# Mutating a nanobody against a Psychrobacter hydrolase

The starting design is a 122-residue nanobody (VHH) modeled against ADP-ribosyl-(dinitrogen reductase) hydrolase from Psychrobacter. All structures and binding effects here are computed predictions, not measurements.

Target sequence: MIDEHPITKKLVISEKIADKLKLKPGHQVSKTEIAQCFGNNNNTFLIDKRDRHASTPPTKWFVGETDAGRLIKVCFIEYKGLFYIRTAYEANETEIRIFNRNS

Starting nanobody: QVQLVESGGGVVQAGGSLRLSCAASGSTSNIKRMAWYRQAPGNVRRLVAAIRWDRGTTNYEDSVRGRFTISRDNAENTVSLQMNSLKPEDTAIYYCNVQVRVAGRRVPEPSWGQGTQVTVSS

Folding the sequences together gives this model.
């Protein structure tokens, strides 16, 4: 049995999203790594402006750090205390700079 | 600014070995992590191996585990990648990466080398 980070109980990853994270090039990020990113973050999230009018509640994102030092962009919807993961992948330099500048 | 100088790439037959080296200079007082990434044609750049600067903890992509070894020289701010038992699928441009912690920033900011070509012929 793997010890779960407390935030893991709040993560919702559908089978469709889990398959994307396994199969899509550049998106190999595990649920454990996503939980680490949330746990290592100081509750700092940005609104995804591209998606602002397309969803209610809005899509939020951040750049988090895994325990191994990977820098992951995580996109999610927060609803009724749960985090519904939309995507996760290694952040590029532009995304890192935007996150640092706006947070 | 951090500048990265890579060396050691080349052409080698399958089963052979190469050693890559990368030295960091400039604003290097707070290096957190150095790493090697690679990018094959038509693919995204992917992590190959990383080493934490303070503790020396390593991380490897599954396909290179047991064949590649990352090591550091903290005094020279240099990271190396020993690549053994090379396969044609290891052919790629290899990029050195450094993460430096900057005061007041939430996430360390990376700097990248220019890349060095590794070609493994069958």

Numbering runs sequentially along each chain, without an antibody scheme. The binder's CDR3 loop supplies much of the interface: V107 rests against the target's hydrophobic V63, L71 and F99, while R106 hydrogen-bonds to target T44. Binder R33 in CDR1 and N59 in CDR2 lie against target G69 and A68, respectively. From the framework, Y37 hydrogen-bonds to target E90, and W112 to target E93.

Each variant is built from the running best and compared with it.

## K32→N

The predicted grip of the K32→N variant on the target tightens. Lysine at this CDR1 position has no steady partner, whereas asparagine hydrogen-bonds to target E65, and binder R33 gains a bond to the target's G69 backbone. A short amide may be easier to position here than a long, flexible amine. N32 is carried forward.

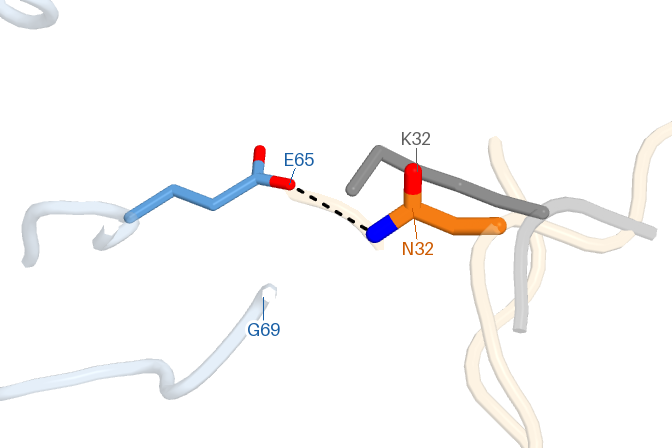
K32→N near target E65 and G69, with the old side chain gray, the new one orange and target residues blue. Only one of the repeated predictions is pictured each time, with dashes for its possible hydrogen bonds; the text follows the consensus of the predictions, so the two can differ.

## P110→K

P110→K in CDR3: predicted to be a better binder than the running best. Proline lies against target E93 and I96; lysine keeps the I96 contact and hydrogen-bonds to the target's A91 backbone. Binder V107 also reaches target I96, although some hydrogen bonds elsewhere disappear. Lysine plausibly suits this spot by combining a greasy stem with a donor tip. K110 is kept.

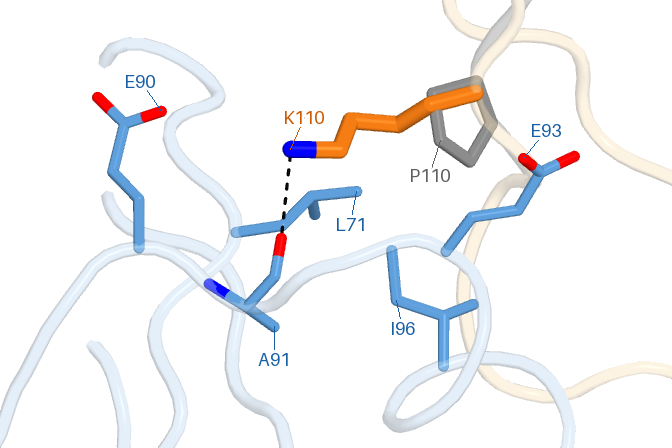
P110→K beside target A91, E93 and I96.

## K110→E

The computed effect of K110→E on binding is strongly unfavorable. Glutamate touches target L71 but gives up the A91 bond and I96 packing. It cannot donate to a backbone carbonyl, and the target's nearby E90 and E93 may repel it. K110 stays.

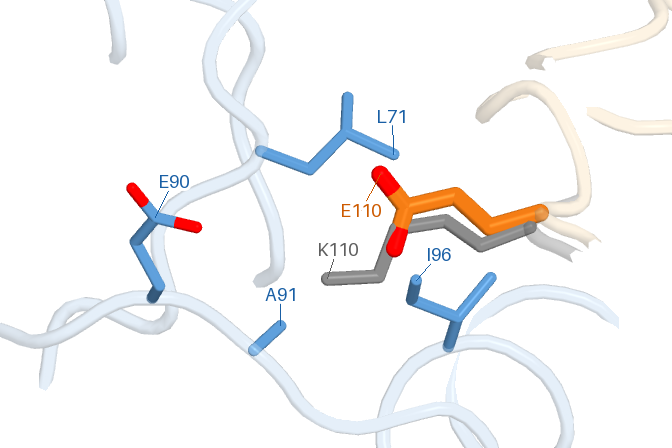
K110→E among target L71, E90, A91 and I96.

## R105→F + E109→Q + K110→L

This CDR3 variant is expected to bind about as strongly as the running best. F105 leans on target N100 as arginine does, and position 109 remains marginal. L110 loses the bond to target A91 but nestles against L71, E93 and I96. Packing may compensate, though the three effects cannot be separated. None is adopted.

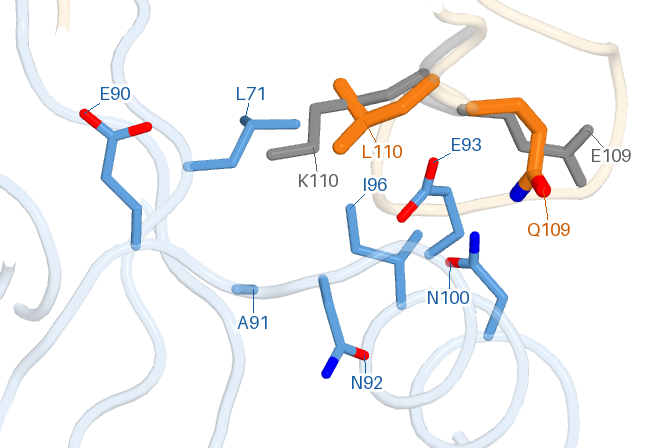
K110→L and E109→Q with target L71, E93, I96 and N100.

## G104→S + P108→I + K110→R

The modeled grip of this variant loosens sharply. In the running best, G104 has no steady contact, P108 touches target L71, and K110 bonds to target A91. With all three CDR3 mutations, the binder cannot be placed reliably, so contacts offer no explanation. The set is dropped.

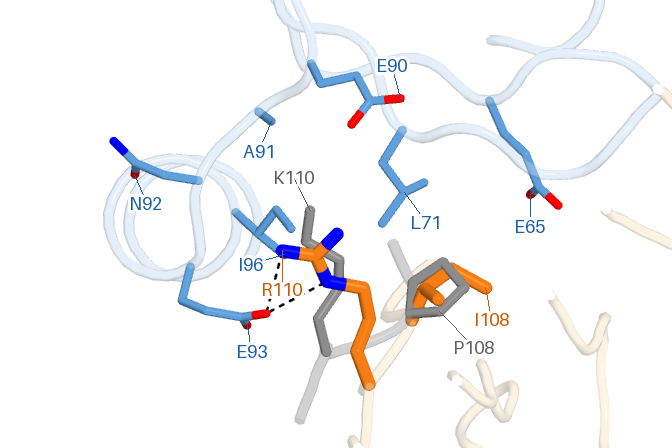
K110→R and P108→I near target E65, L71, A91 and I96.

## R105→T + P108→I + K110→R

These mutations together: predicted to give a far poorer binder than the running best. The original residues touch target N100, L71 and A91, respectively, but the variant has no dependable pose. Suspicion falls on the two mutations shared with the previous variant, without isolating either. The running best stands.

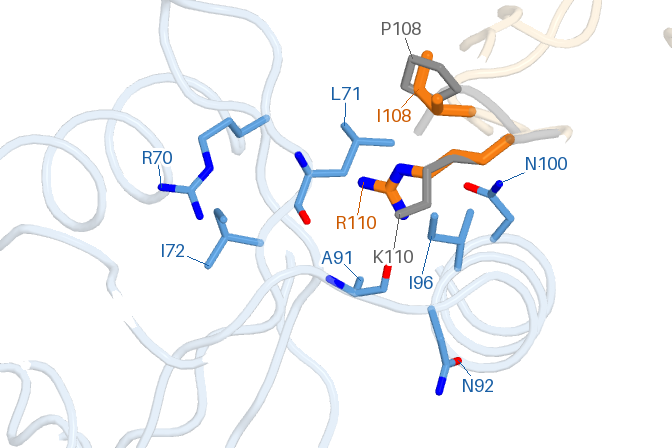
K110→R and P108→I, laid onto the earlier design's pose, near target L71, A91 and I96.

## R52→Y

The predicted effect of R52→Y is unfavorable. This CDR2 arginine forms a salt bridge with target E65 and bonds to the D67 backbone. Tyrosine hydrogen-bonds to both and also engages target A68 and G69, while binder V107 loses target I96. Neutral contacts apparently do not replace the charge pair, so R52 remains.

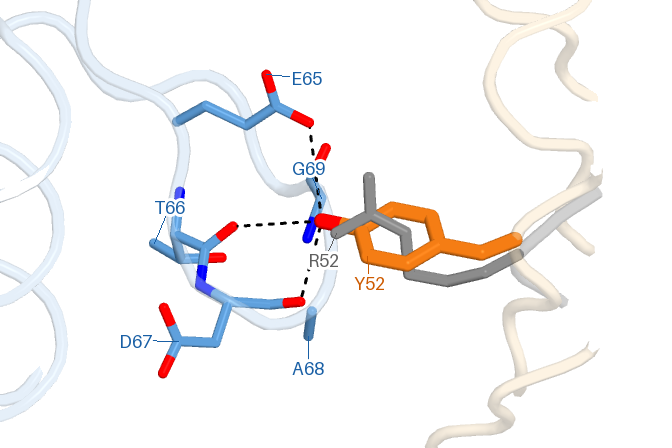
R52→Y beside target E65, D67, A68 and G69.

## R33→N

The R33→N variant is predicted to bind less strongly. In CDR1, arginine bonds to the target's A68 backbone and covers G69, which the shorter asparagine only grazes. New packing by binder L47 and N59 seems insufficient to compensate, and R33 stays.

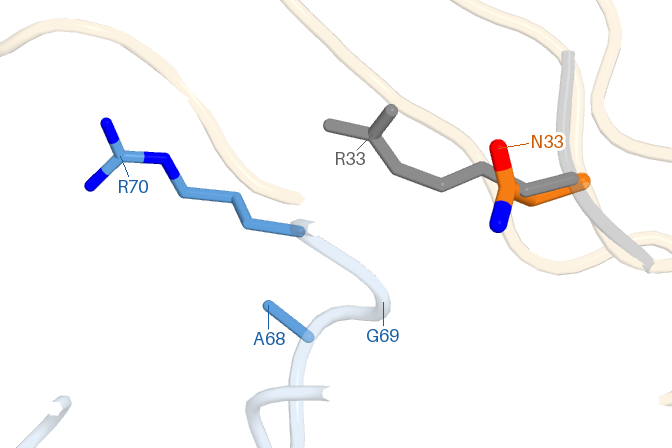
R33→N near target A68, G69 and R70.

## K110→R

With K110→R alone, the predicted grip loosens greatly. Arginine keeps the bond to target A91 and adds salt bridges to E90 and E93, so its own contacts do not explain the result. However, binder V107 loses target L71 and I96, suggesting that the bulkier tip disturbs CDR3 packing. Lysine is retained.

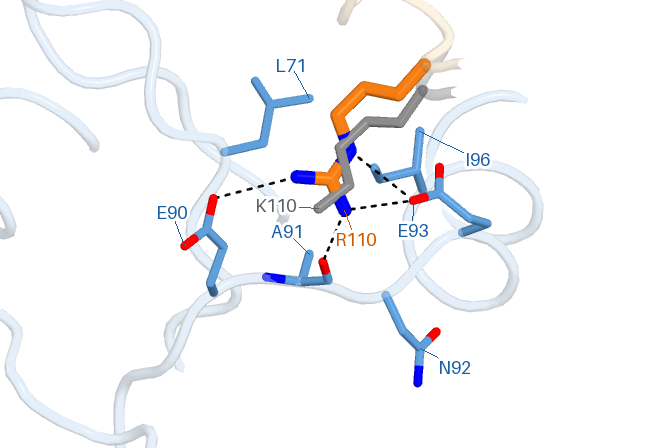
K110→R among target E90, A91, E93 and I96.

## R33→Q

R33→Q in the binder: expected to be on par with the running best. Glutamine only brushes target A68 and G69, so arginine's charge and backbone hydrogen bond appear dispensable. The running best is unchanged.

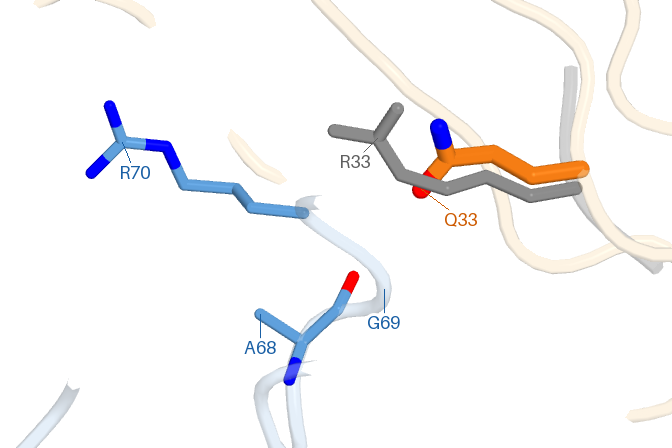
R33→Q near target A68, G69 and R70.

## R33→S

For R33→S, the computed effect on binding is unfavorable. Serine holds neither target A68 nor G69, and binder V107 slips off target I96. Like asparagine, it may be too small for this position, and it is not kept.

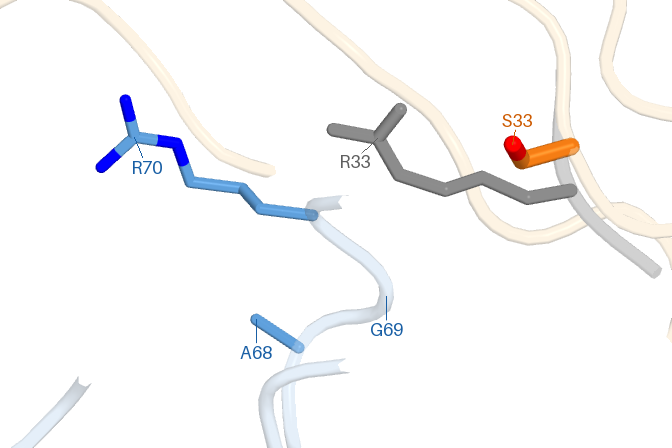
R33→S with target A68, G69 and R70.

## N32→Y

The N32→Y variant is expected to bind less strongly. Tyrosine preserves the hydrogen bond to target E65 and adds packing against G69, but binder R52 loses its salt bridge and V107 its contact with target I96. The large ring may unsettle its neighbors. N32 stays.

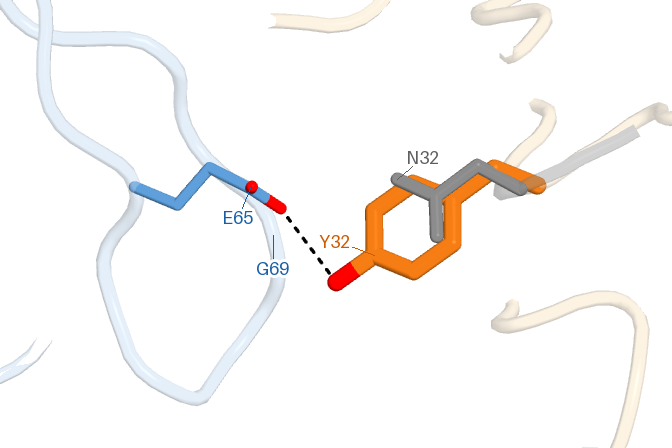
N32→Y beside target E65 and G69.

## R33→I

The modeled grip of the R33→I variant neither tightens nor loosens. Isoleucine still covers target G69 without bonding to A68, and binder R101 loses a salt bridge to target E65. Across the substitutions at 33, sufficient bulk seems to matter more than polarity. R33 remains.

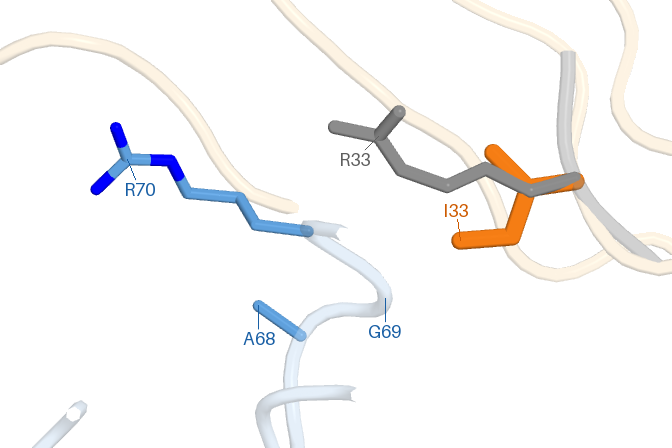
R33→I beside target A68, G69 and R70.

## T28→V + A103→P + R105→K

This combination: predicted to be a better binder than the running best. Positions 28 in CDR1 and 103 in CDR3 make no steady contact before or after, and K105 rests on target N100 as arginine does. Elsewhere, binder R46 gains a hydrogen bond to target Q28 and R52 packs against target A68, while R101 loses its salt bridge to target E65. Proline might stiffen CDR3, but no single mutation can be credited. All three are carried forward.

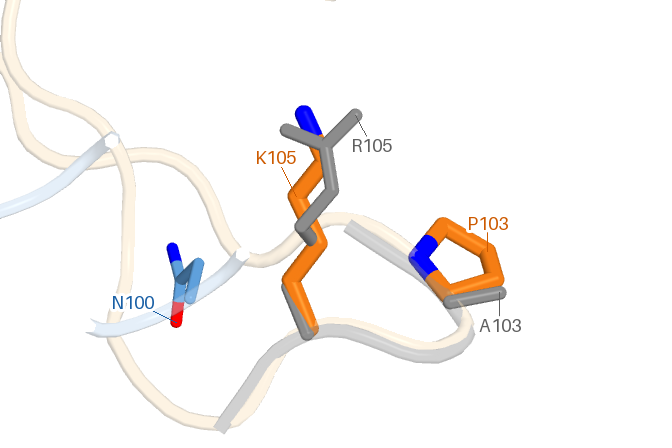
R105→K and A103→P with target N100.

## R52→K + N59→G + P108→Q

The predicted effect of this trio is strongly unfavorable. In CDR2, K52 keeps the charge but loses the bonds to target E65 and D67, and G59 gives up target A68. In CDR3, Q108 gains a hydrogen bond to target E65, while binder N32 loses its own. Disruption around that glutamate is a plausible cause, though individual contributions are unresolved. None is kept.

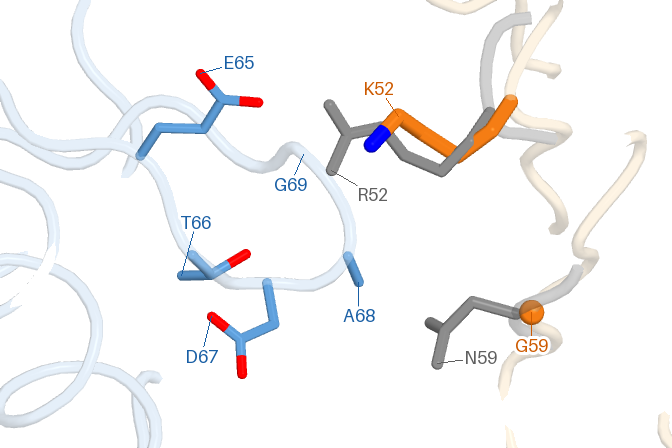
R52→K and N59→G near target E65, D67 and A68.

## P108→I

The P108→I variant is expected to bind far less strongly. Proline only skims target E65, L71 and I96, yet replacing it leaves no reliable pose. Its ring may hold CDR3 in shape by restricting the backbone. P108 stays.

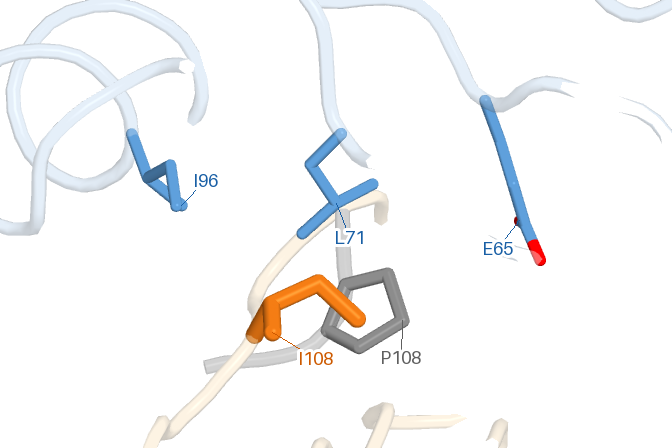
P108→I near target E65, L71 and I96.

## R52→Y on the updated running best

Here the predicted grip of the R52→Y variant loosens sharply. Arginine engages target E65, D67, A68 and G69, whereas tyrosine now scarcely reaches E65. Binder Y37 also loses its packing against target E90, and R46 its bond to target Q28. The same mutation can evidently cost more in a different background. R52 is retained.

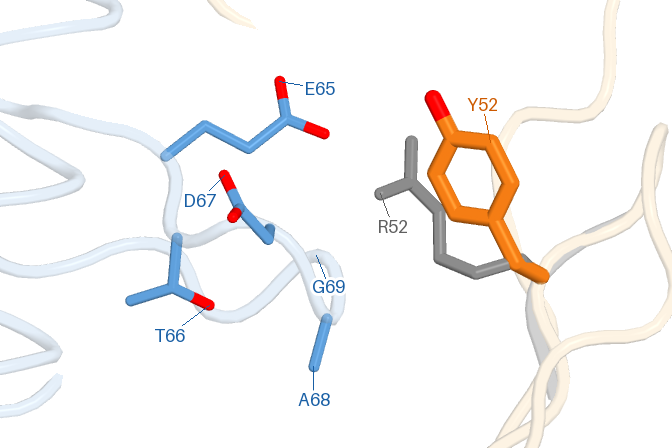
R52→Y with target E65, D67, A68 and G69.

## The resulting design

The best design overall carries T28→V + K32→N + A103→P + R105→K + P110→K. It is predicted to bind far better than the start, with a confidently modeled interface.

Final nanobody: QVQLVESGGGVVQAGGSLRLSCAASGSVSNINRMAWYRQAPGNVRRLVAAIRWDRGTTNYEDSVRGRFTISRDNAENTVSLQMNSLKPEDTAIYYCNVQVRVPGKRVPEKSWGQGTQVTVSS

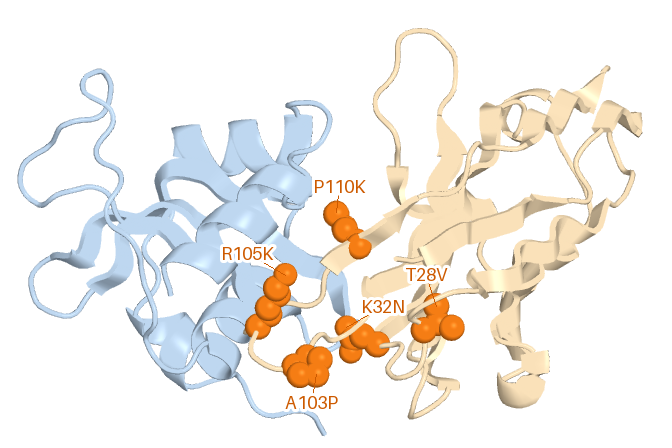
The final complex, with the target pale blue, the binder pale orange and side chains that differ from the start as orange spheres.

## What this target wants from a binder

Around target E65 through G69, the predictions favor arginine at binder position 52 for its salt bridge, a compact asparagine at 32, and a reasonably large side chain at 33, whether arginine, glutamine or isoleucine.

In CDR3, they favor proline at 108 and lysine at 110, which reaches the target's A91 backbone while leaving hydrophobic binder V107 seated on target V63, L71, I96 and F99. Binder Y37, Q99, R106 and W112 supply further hydrogen bonds, although, like V107, they are untested by mutation. V28, P103 and K105 are supported only as a group.

The predictions disfavor tyrosine at binder 32 or 52, serine or asparagine at 33, isoleucine at 108, and glutamate or arginine at 110. They also caution against gaining contacts at one position while displacing those of its neighbors.